# A nanobody against UPF0301 protein ENK55_05030

The site on ENK55_05030, a UPF0301 protein from Actinomycetota, posed a problem of mixed chemistry. Acidic and basic side chains lay side by side, flanked by proline-rich loops and nonpolar groups, so a charge that suited one target residue risked repelling its neighbour.

Target sequence: MADERSTTGRTGPAVEGSTAGRLLVATPILRDPNFHRTVLLMLEHHEEGALGIVLNRMVDQPVVDLLPAWGPFLAAPGRVFVGGPVQPETAIGIGYRPDSTSDPTWPSVLDGVGLVDLGKEPEEFPDLERLRVFAGYAGWGPGQLEFELAAGSWFVLDGHLGDVFTPKPESLWEEVVGRQRSRVRLYLHHPVDPRMN

Starting nanobody: DVQLVESGGGVVQPGGSLRLSCVASGYTSGFSIQGWYRQAPGKEREKVAHIFKTGYTRYADSAKGRFTISRDESKNTVYLQMNSLRPEDTAAYYCRAVDEDTLEDYWGQGTLVTVSS

All structures here were predicted, and the effect of each substitution was inferred from those models rather than measured. Numbering runs sequentially along each chain, not by an antibody scheme.

At the start, the nanobody's CDR2 lay against the target's Pro72, Phe73 and Pro126, while CDR1, CDR3 and framework Lys47 gathered around the target's Glu129 and Arg130. Each mutant was compared with the parent, meaning the best design up to that point.

## 1. E100D

E100D left predicted binding essentially unchanged. In CDR3, Glu100 had hydrogen-bonded through its backbone to the target's Arg130. The shorter Asp kept that bond and added a salt bridge to the same arginine. Exposed ion pairs often barely repay the cost of shedding water, which may have been the case here. The parent kept Glu100.

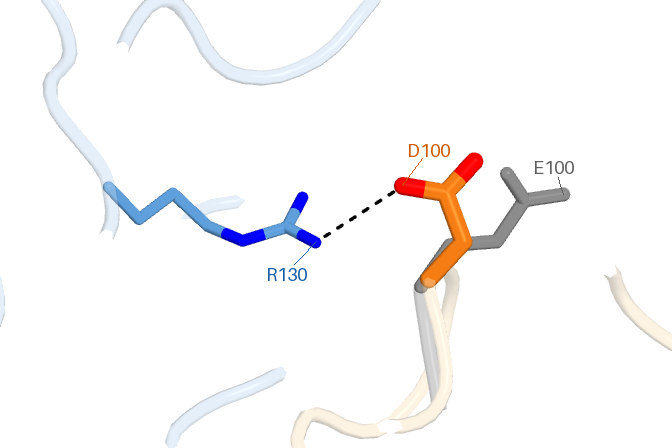
E100D beside Arg130, with the old side chain in gray, the new one in orange and the target in blue. Throughout, dashed lines are the polar contacts of just the one model drawn; the text follows the consensus of the predictions, so the two can differ.

## 2. I33L+V98Q

The predicted effect of I33L+V98Q was large and positive. In CDR1, Leu33 packed against the target's Glu129 as Ile had. In CDR3, Val98 had only grazed that glutamate, whereas Gln hydrogen-bonded to it. The binder's Lys47 also traded a salt bridge with the target's Asp99 for a bond to the Pro126 backbone. An amide is a plausible improvement over valine beside a carboxylate, but the two substitutions could not be separated. Both were carried forward.

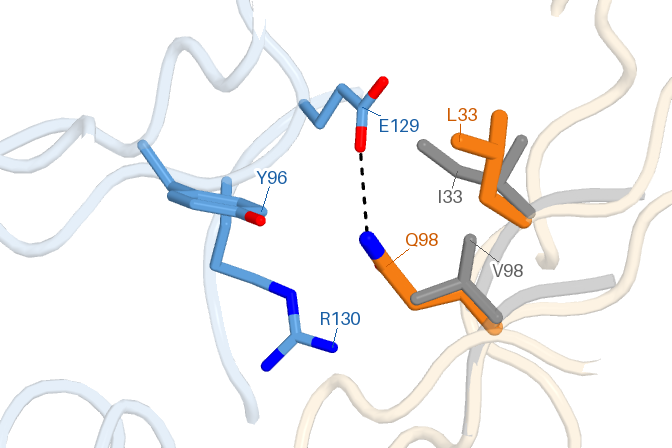
I33L and V98Q with the target's Tyr96, Glu129 and Arg130.

## 3. Q34E+L103F

Q34E+L103F ranked better and became the parent. Gln34 in CDR1 had made no steady contact; Glu formed a salt bridge with the target's Arg130, despite lying near the like-charged Glu129. In CDR3, Phe103 kept leucine's packing against the target's Tyr96, Arg130, Leu161 and Phe165 and also reached Gly162, as though the ring filled this largely nonpolar patch more fully.

The surroundings shifted too. The binder's Leu33 and Gln98 let go of Glu129, His50 packed against it, and Lys47 left the Pro126 backbone to form a salt bridge with it. Thr54 gained a hydrogen bond to the target's Pro72 backbone. Either substitution, or both, could have produced the gain.

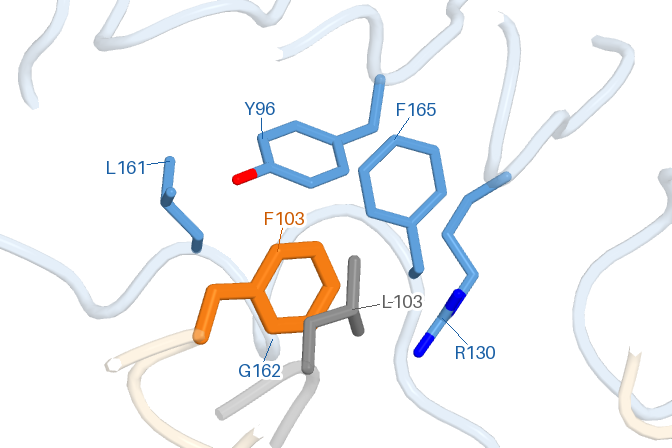
L103F among the target's Tyr96, Arg130, Leu161, Gly162 and Phe165.

## 4. R58V+R96Q

R58V+R96Q was a far poorer predicted binder, and the model could not place it reliably. Arg58 in CDR2 had packed on the target's Phe73 and Pro126 while hydrogen-bonding to the backbone of Pro122, Phe125 and Pro126. Arg96 in CDR3 had paired with the target's Glu129. Valine has no side-chain donors and glutamine no charge, so either loss might have been responsible.

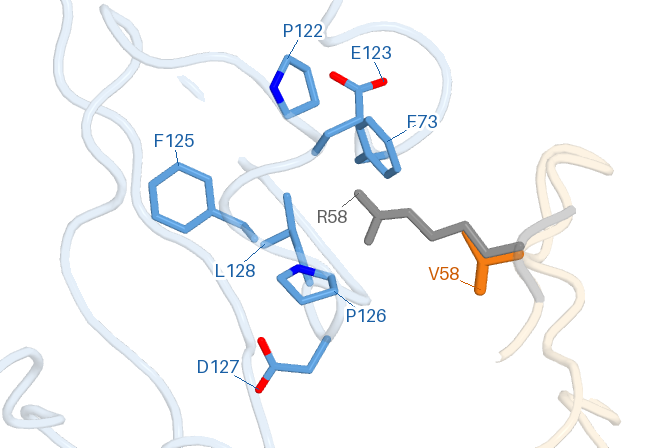
R58V, laid onto the parent's pose, near the target's Phe73, Pro122, Phe125 and Pro126.

## 5. H50N

With H50N, predicted binding was much weaker. His50 in CDR2 had packed against the target's Glu129, which the smaller Asn scarcely reached. The binder's Leu33 regained contact there, but Glu34 lost its salt bridge to Arg130 and Thr54 its bond to Pro72. The imidazole thus seemed to supply a fit on which other contacts depended.

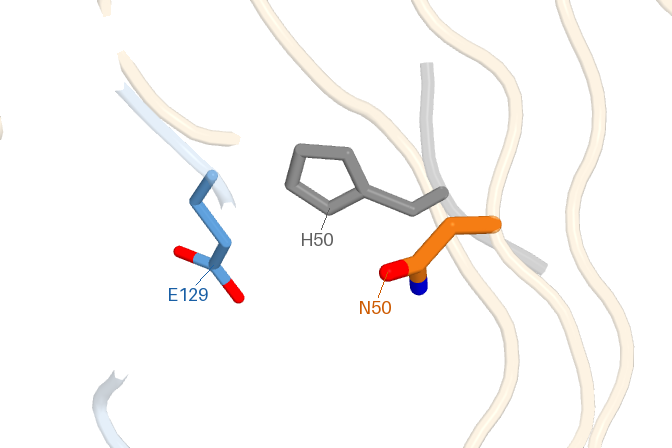
H50N next to the target's Glu129.

## 6. K53R

K53R ranked better. Lys53 in CDR2 had no consistent partner, whereas Arg hydrogen-bonded to the backbone of the target's Leu74 and packed on Ala75 and Ala76. Since the charge was unchanged, the advantage probably came from the longer, flat-ended guanidinium side chain, which can lie along a loop while donating to a carbonyl. Arg53 joined the parent.

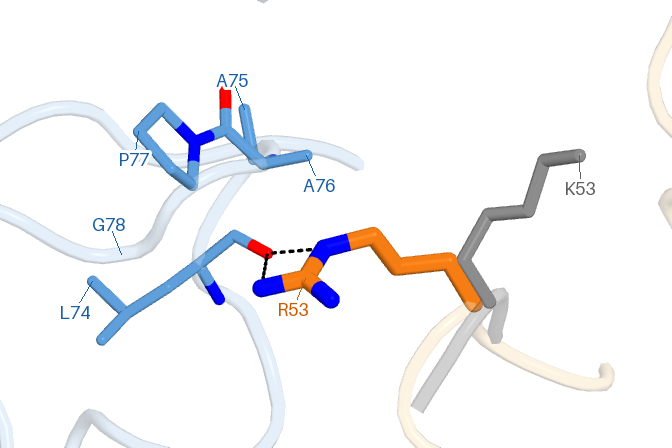
K53R along the target's loop from Leu74 to Gly78.

## 7. Y56L+F103W

Y56L+F103W had a strongly negative predicted effect and gave no dependable model of the complex. Tyr56 in CDR2 had rested on the target's Pro72 and Phe73, and Phe103 on the patch around Leu161. Leucine removed an aromatic face from one spot and tryptophan may have crowded the other, but the damage could not be apportioned.

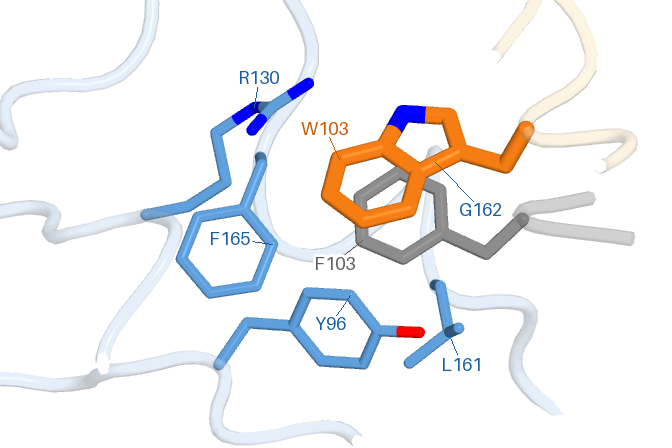
F103W with the target's Tyr96, Arg130, Leu161, Gly162 and Phe165.

## 8. R58E+F103Y

R58E+F103Y ranked far worse, again without a trustworthy binding mode. A carboxylate at binder position 58 could not replace arginine's donation to the target's backbone carbonyls and might have repelled them. Tyr103 would have brought a hydroxyl to the mostly nonpolar surface that Phe had covered. Both were plausible liabilities, and neither was tested alone.

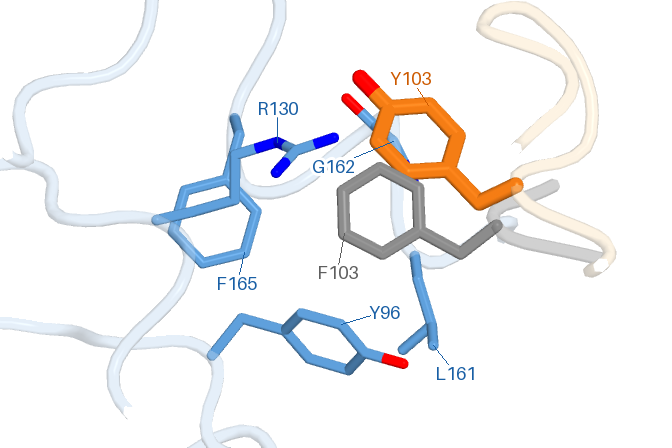
F103Y, superposed on the parent's pose, among the target's Tyr96, Arg130, Leu161, Gly162 and Phe165.

## 9. F52Y

The predicted effect of F52Y was neutral. Phe52 in CDR2 had packed against the target's Phe73, Leu128 and Glu129. Tyr preserved all of this and added a hydrogen bond to the Leu128 backbone, which perhaps only replaced bonds to water. Phe52 stayed in the parent.

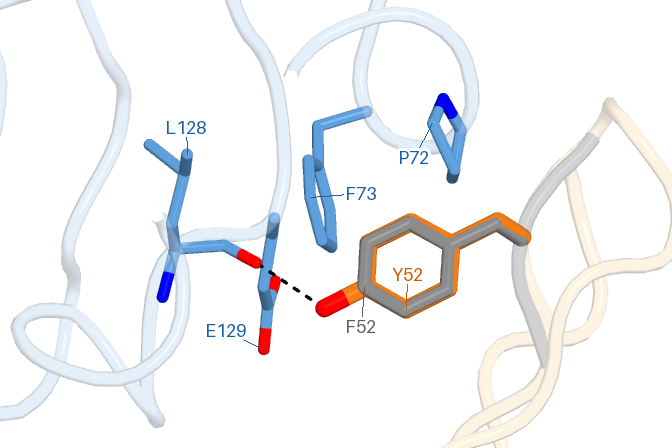
F52Y with the target's Pro72, Phe73, Leu128 and Glu129.

## 10. T54I

T54I was a much poorer predicted binder, with no convincing placement on the target. Thr54 in CDR2 had both packed on the target's Pro72 and hydrogen-bonded to its backbone. Isoleucine keeps the branching but replaces the hydroxyl with a larger nonpolar group, suggesting that the position needed the hydrogen bond, the small size or both.

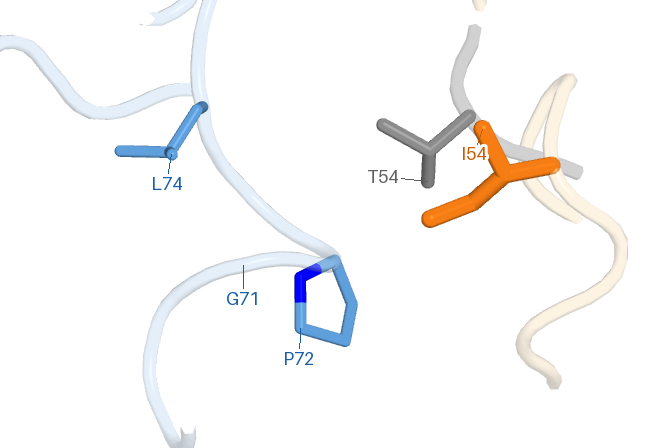
T54I near the target's Gly71, Pro72 and Leu74.

## 11. T54L+R58K

Predicted binding was far weaker for T54L+R58K. Leu54 abandoned the target's Pro72 and packed on Leu74 and Ala76, while the binder's Arg53 lost its hold on those same residues and Phe52 lost Leu128. Lys58 retained only the bond to the Pro126 backbone, without arginine's packing or its bonds to Pro122 and Phe125. The result agreed with T54I in disfavoring a bulky hydrophobe at 54, although Lys58 could also have contributed.

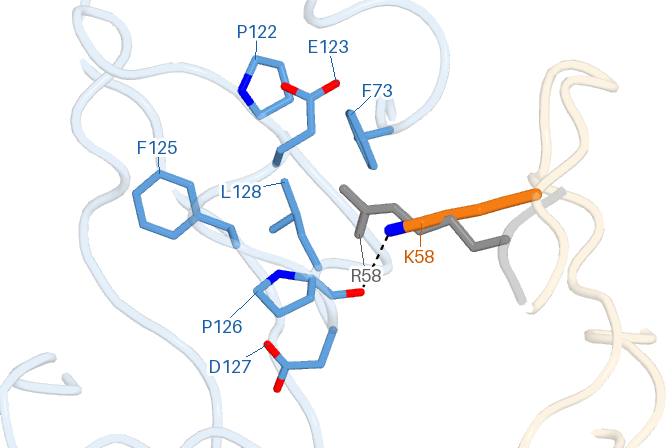
R58K with the target's Phe73 and the stretch from Pro122 to Leu128.

## 12. E34Q+F52Y

E34Q+F52Y ranked far below the parent. Reverting to Gln34 removed the salt bridge with the target's Arg130. Tyr52 again bonded to the Leu128 backbone but no longer packed on that residue. Among other shifts, the binder's Lys47 lost its salt bridge to Glu129 and Thr54 its bond to Pro72. Because F52Y alone had been neutral, the loss pointed to Glu34, whose pairing with Arg130 apparently outweighed its closeness to Glu129.

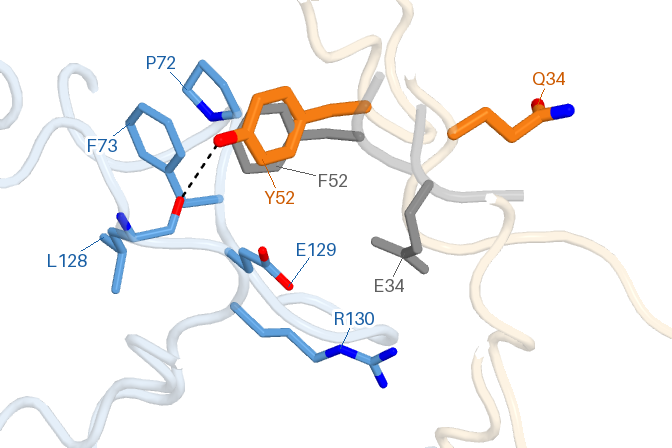
E34Q and F52Y with the target's Phe73, Leu128, Glu129 and Arg130.

## 13. F52M+R58K

For F52M+R58K the predicted effect was sharply negative. Met52 still touched the target's Phe73 and Glu129 but not Leu128, and Lys58 again held only the Pro126 backbone. A flexible chain may be a poor stand-in for a ring, and an amine cannot span carbonyls as guanidinium does. Every mutant lacking Arg58 had fared badly, though each carried a second substitution.

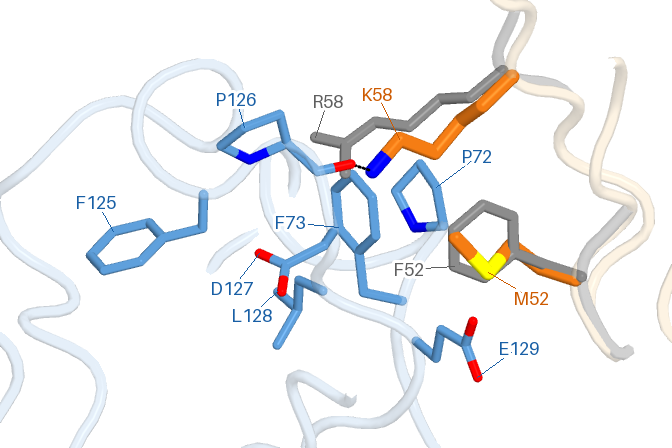
F52M and R58K with the target's Phe73, Phe125, Pro126, Leu128 and Glu129.

## 14. F103E

F103E ranked far worse, and its position on the target was uncertain. It removed the ring that had packed on the target's Tyr96, Arg130, Leu161, Gly162 and Phe165. The nearby arginine evidently did not make this a home for an acid. The patch seemed to call for nonpolar cover, and the mutants carrying Trp or Tyr had offered no improvement on Phe.

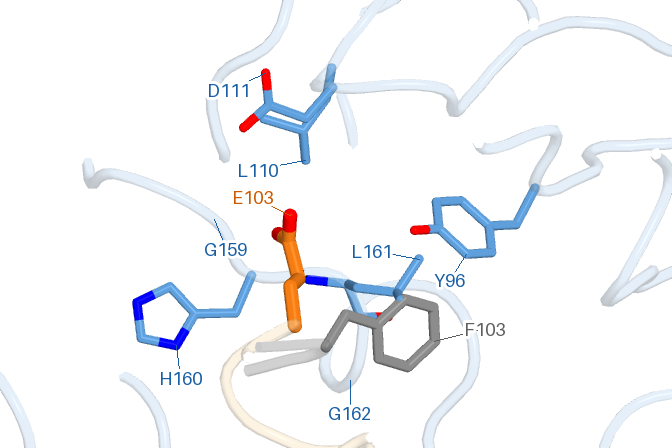
F103E near the target's Tyr96, His160, Leu161 and Gly162.

## 15. Y56V

Y56V made a much poorer predicted binder. Val56 still met the target's Pro72 but fell short of Phe73. The rest of CDR2 loosened, with Phe52 losing the target's Leu128 and Arg53 losing Leu74 and Ala76. The tyrosine ring probably helped seat the whole loop, consistent with the earlier result for the mutant containing Leu56.

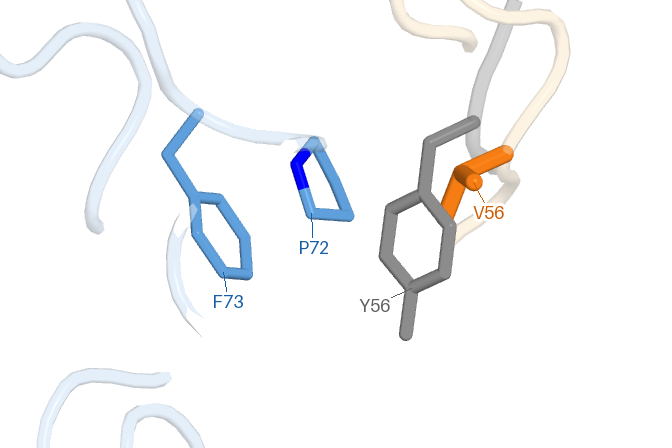
Y56V facing the target's Pro72 and Phe73.

## 16. H50R

H50R weakened predicted binding greatly. Arg50 kept histidine's packing on the target's Glu129 and added a salt bridge, but it also brought positive charge close to Arg130, and the binder's Phe52 lost contact with Leu128. Repulsion or bulk may have outweighed the new ion pair. With Asn apparently too small, histidine seemed to suit the space by being intermediate in size and mostly uncharged.

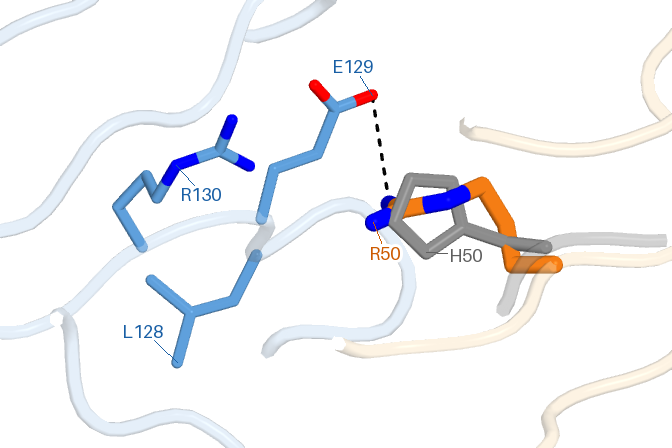
H50R beside the target's Leu128, Glu129 and Arg130.

## 17. D101Q

D101Q ranked level with the parent. Asp101 in CDR3 had hydrogen-bonded to the target's His160 and formed a salt bridge with Arg179, while lying near the acidic Asp163. Gln gave up these interactions but kept the packing on His160 and the main-chain hydrogen bond with Gly162. Lost attraction and relieved repulsion may have cancelled, and Asp101 was retained.

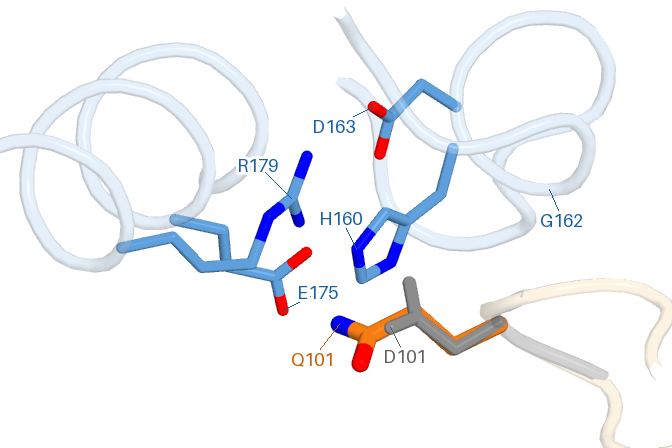
D101Q with the target's His160, Gly162, Asp163 and Arg179.

## What the predictions favored

The best design was the one from mutant 6, carrying I33L+Q34E+K53R+V98Q+L103F. It ranked far better than the start, and its interface was modelled with confidence.

Final nanobody: DVQLVESGGGVVQPGGSLRLSCVASGYTSGFSLEGWYRQAPGKEREKVAHIFRTGYTRYADSAKGRFTISRDESKNTVYLQMNSLRPEDTAAYYCRAQDEDTFEDYWGQGTLVTVSS

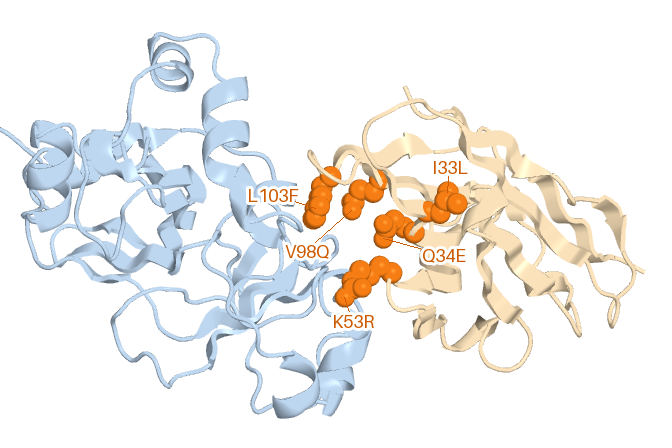
The final complex, with the target in pale blue, the nanobody in pale orange and the substituted side chains as orange spheres.

Along the target's Pro72 to Ala76 and Pro122 to Leu128, the predictions favored a CDR2 combining rings with backbone-directed hydrogen bonds: Phe or Tyr at 52, Arg at 53, Thr at 54, Tyr at 56 and, on less direct evidence, Arg at 58. Around the target's Glu129 and Arg130 they favored an acid at binder position 34 and His at 50, with Lys47 and Arg96 pairing with the glutamate and Ser32 and Gln98 bonding to the arginine. Over the target's Leu161 patch, the preferred design placed Phe103.

Binder positions 100 and 101 tolerated the changes tried, and extra polar contacts did not in themselves improve predicted binding. The models argued against a bulky hydrophobe at 54, a small aliphatic residue at 56, Asn or Arg at 50, loss of the charge at 34, and an acid at 103.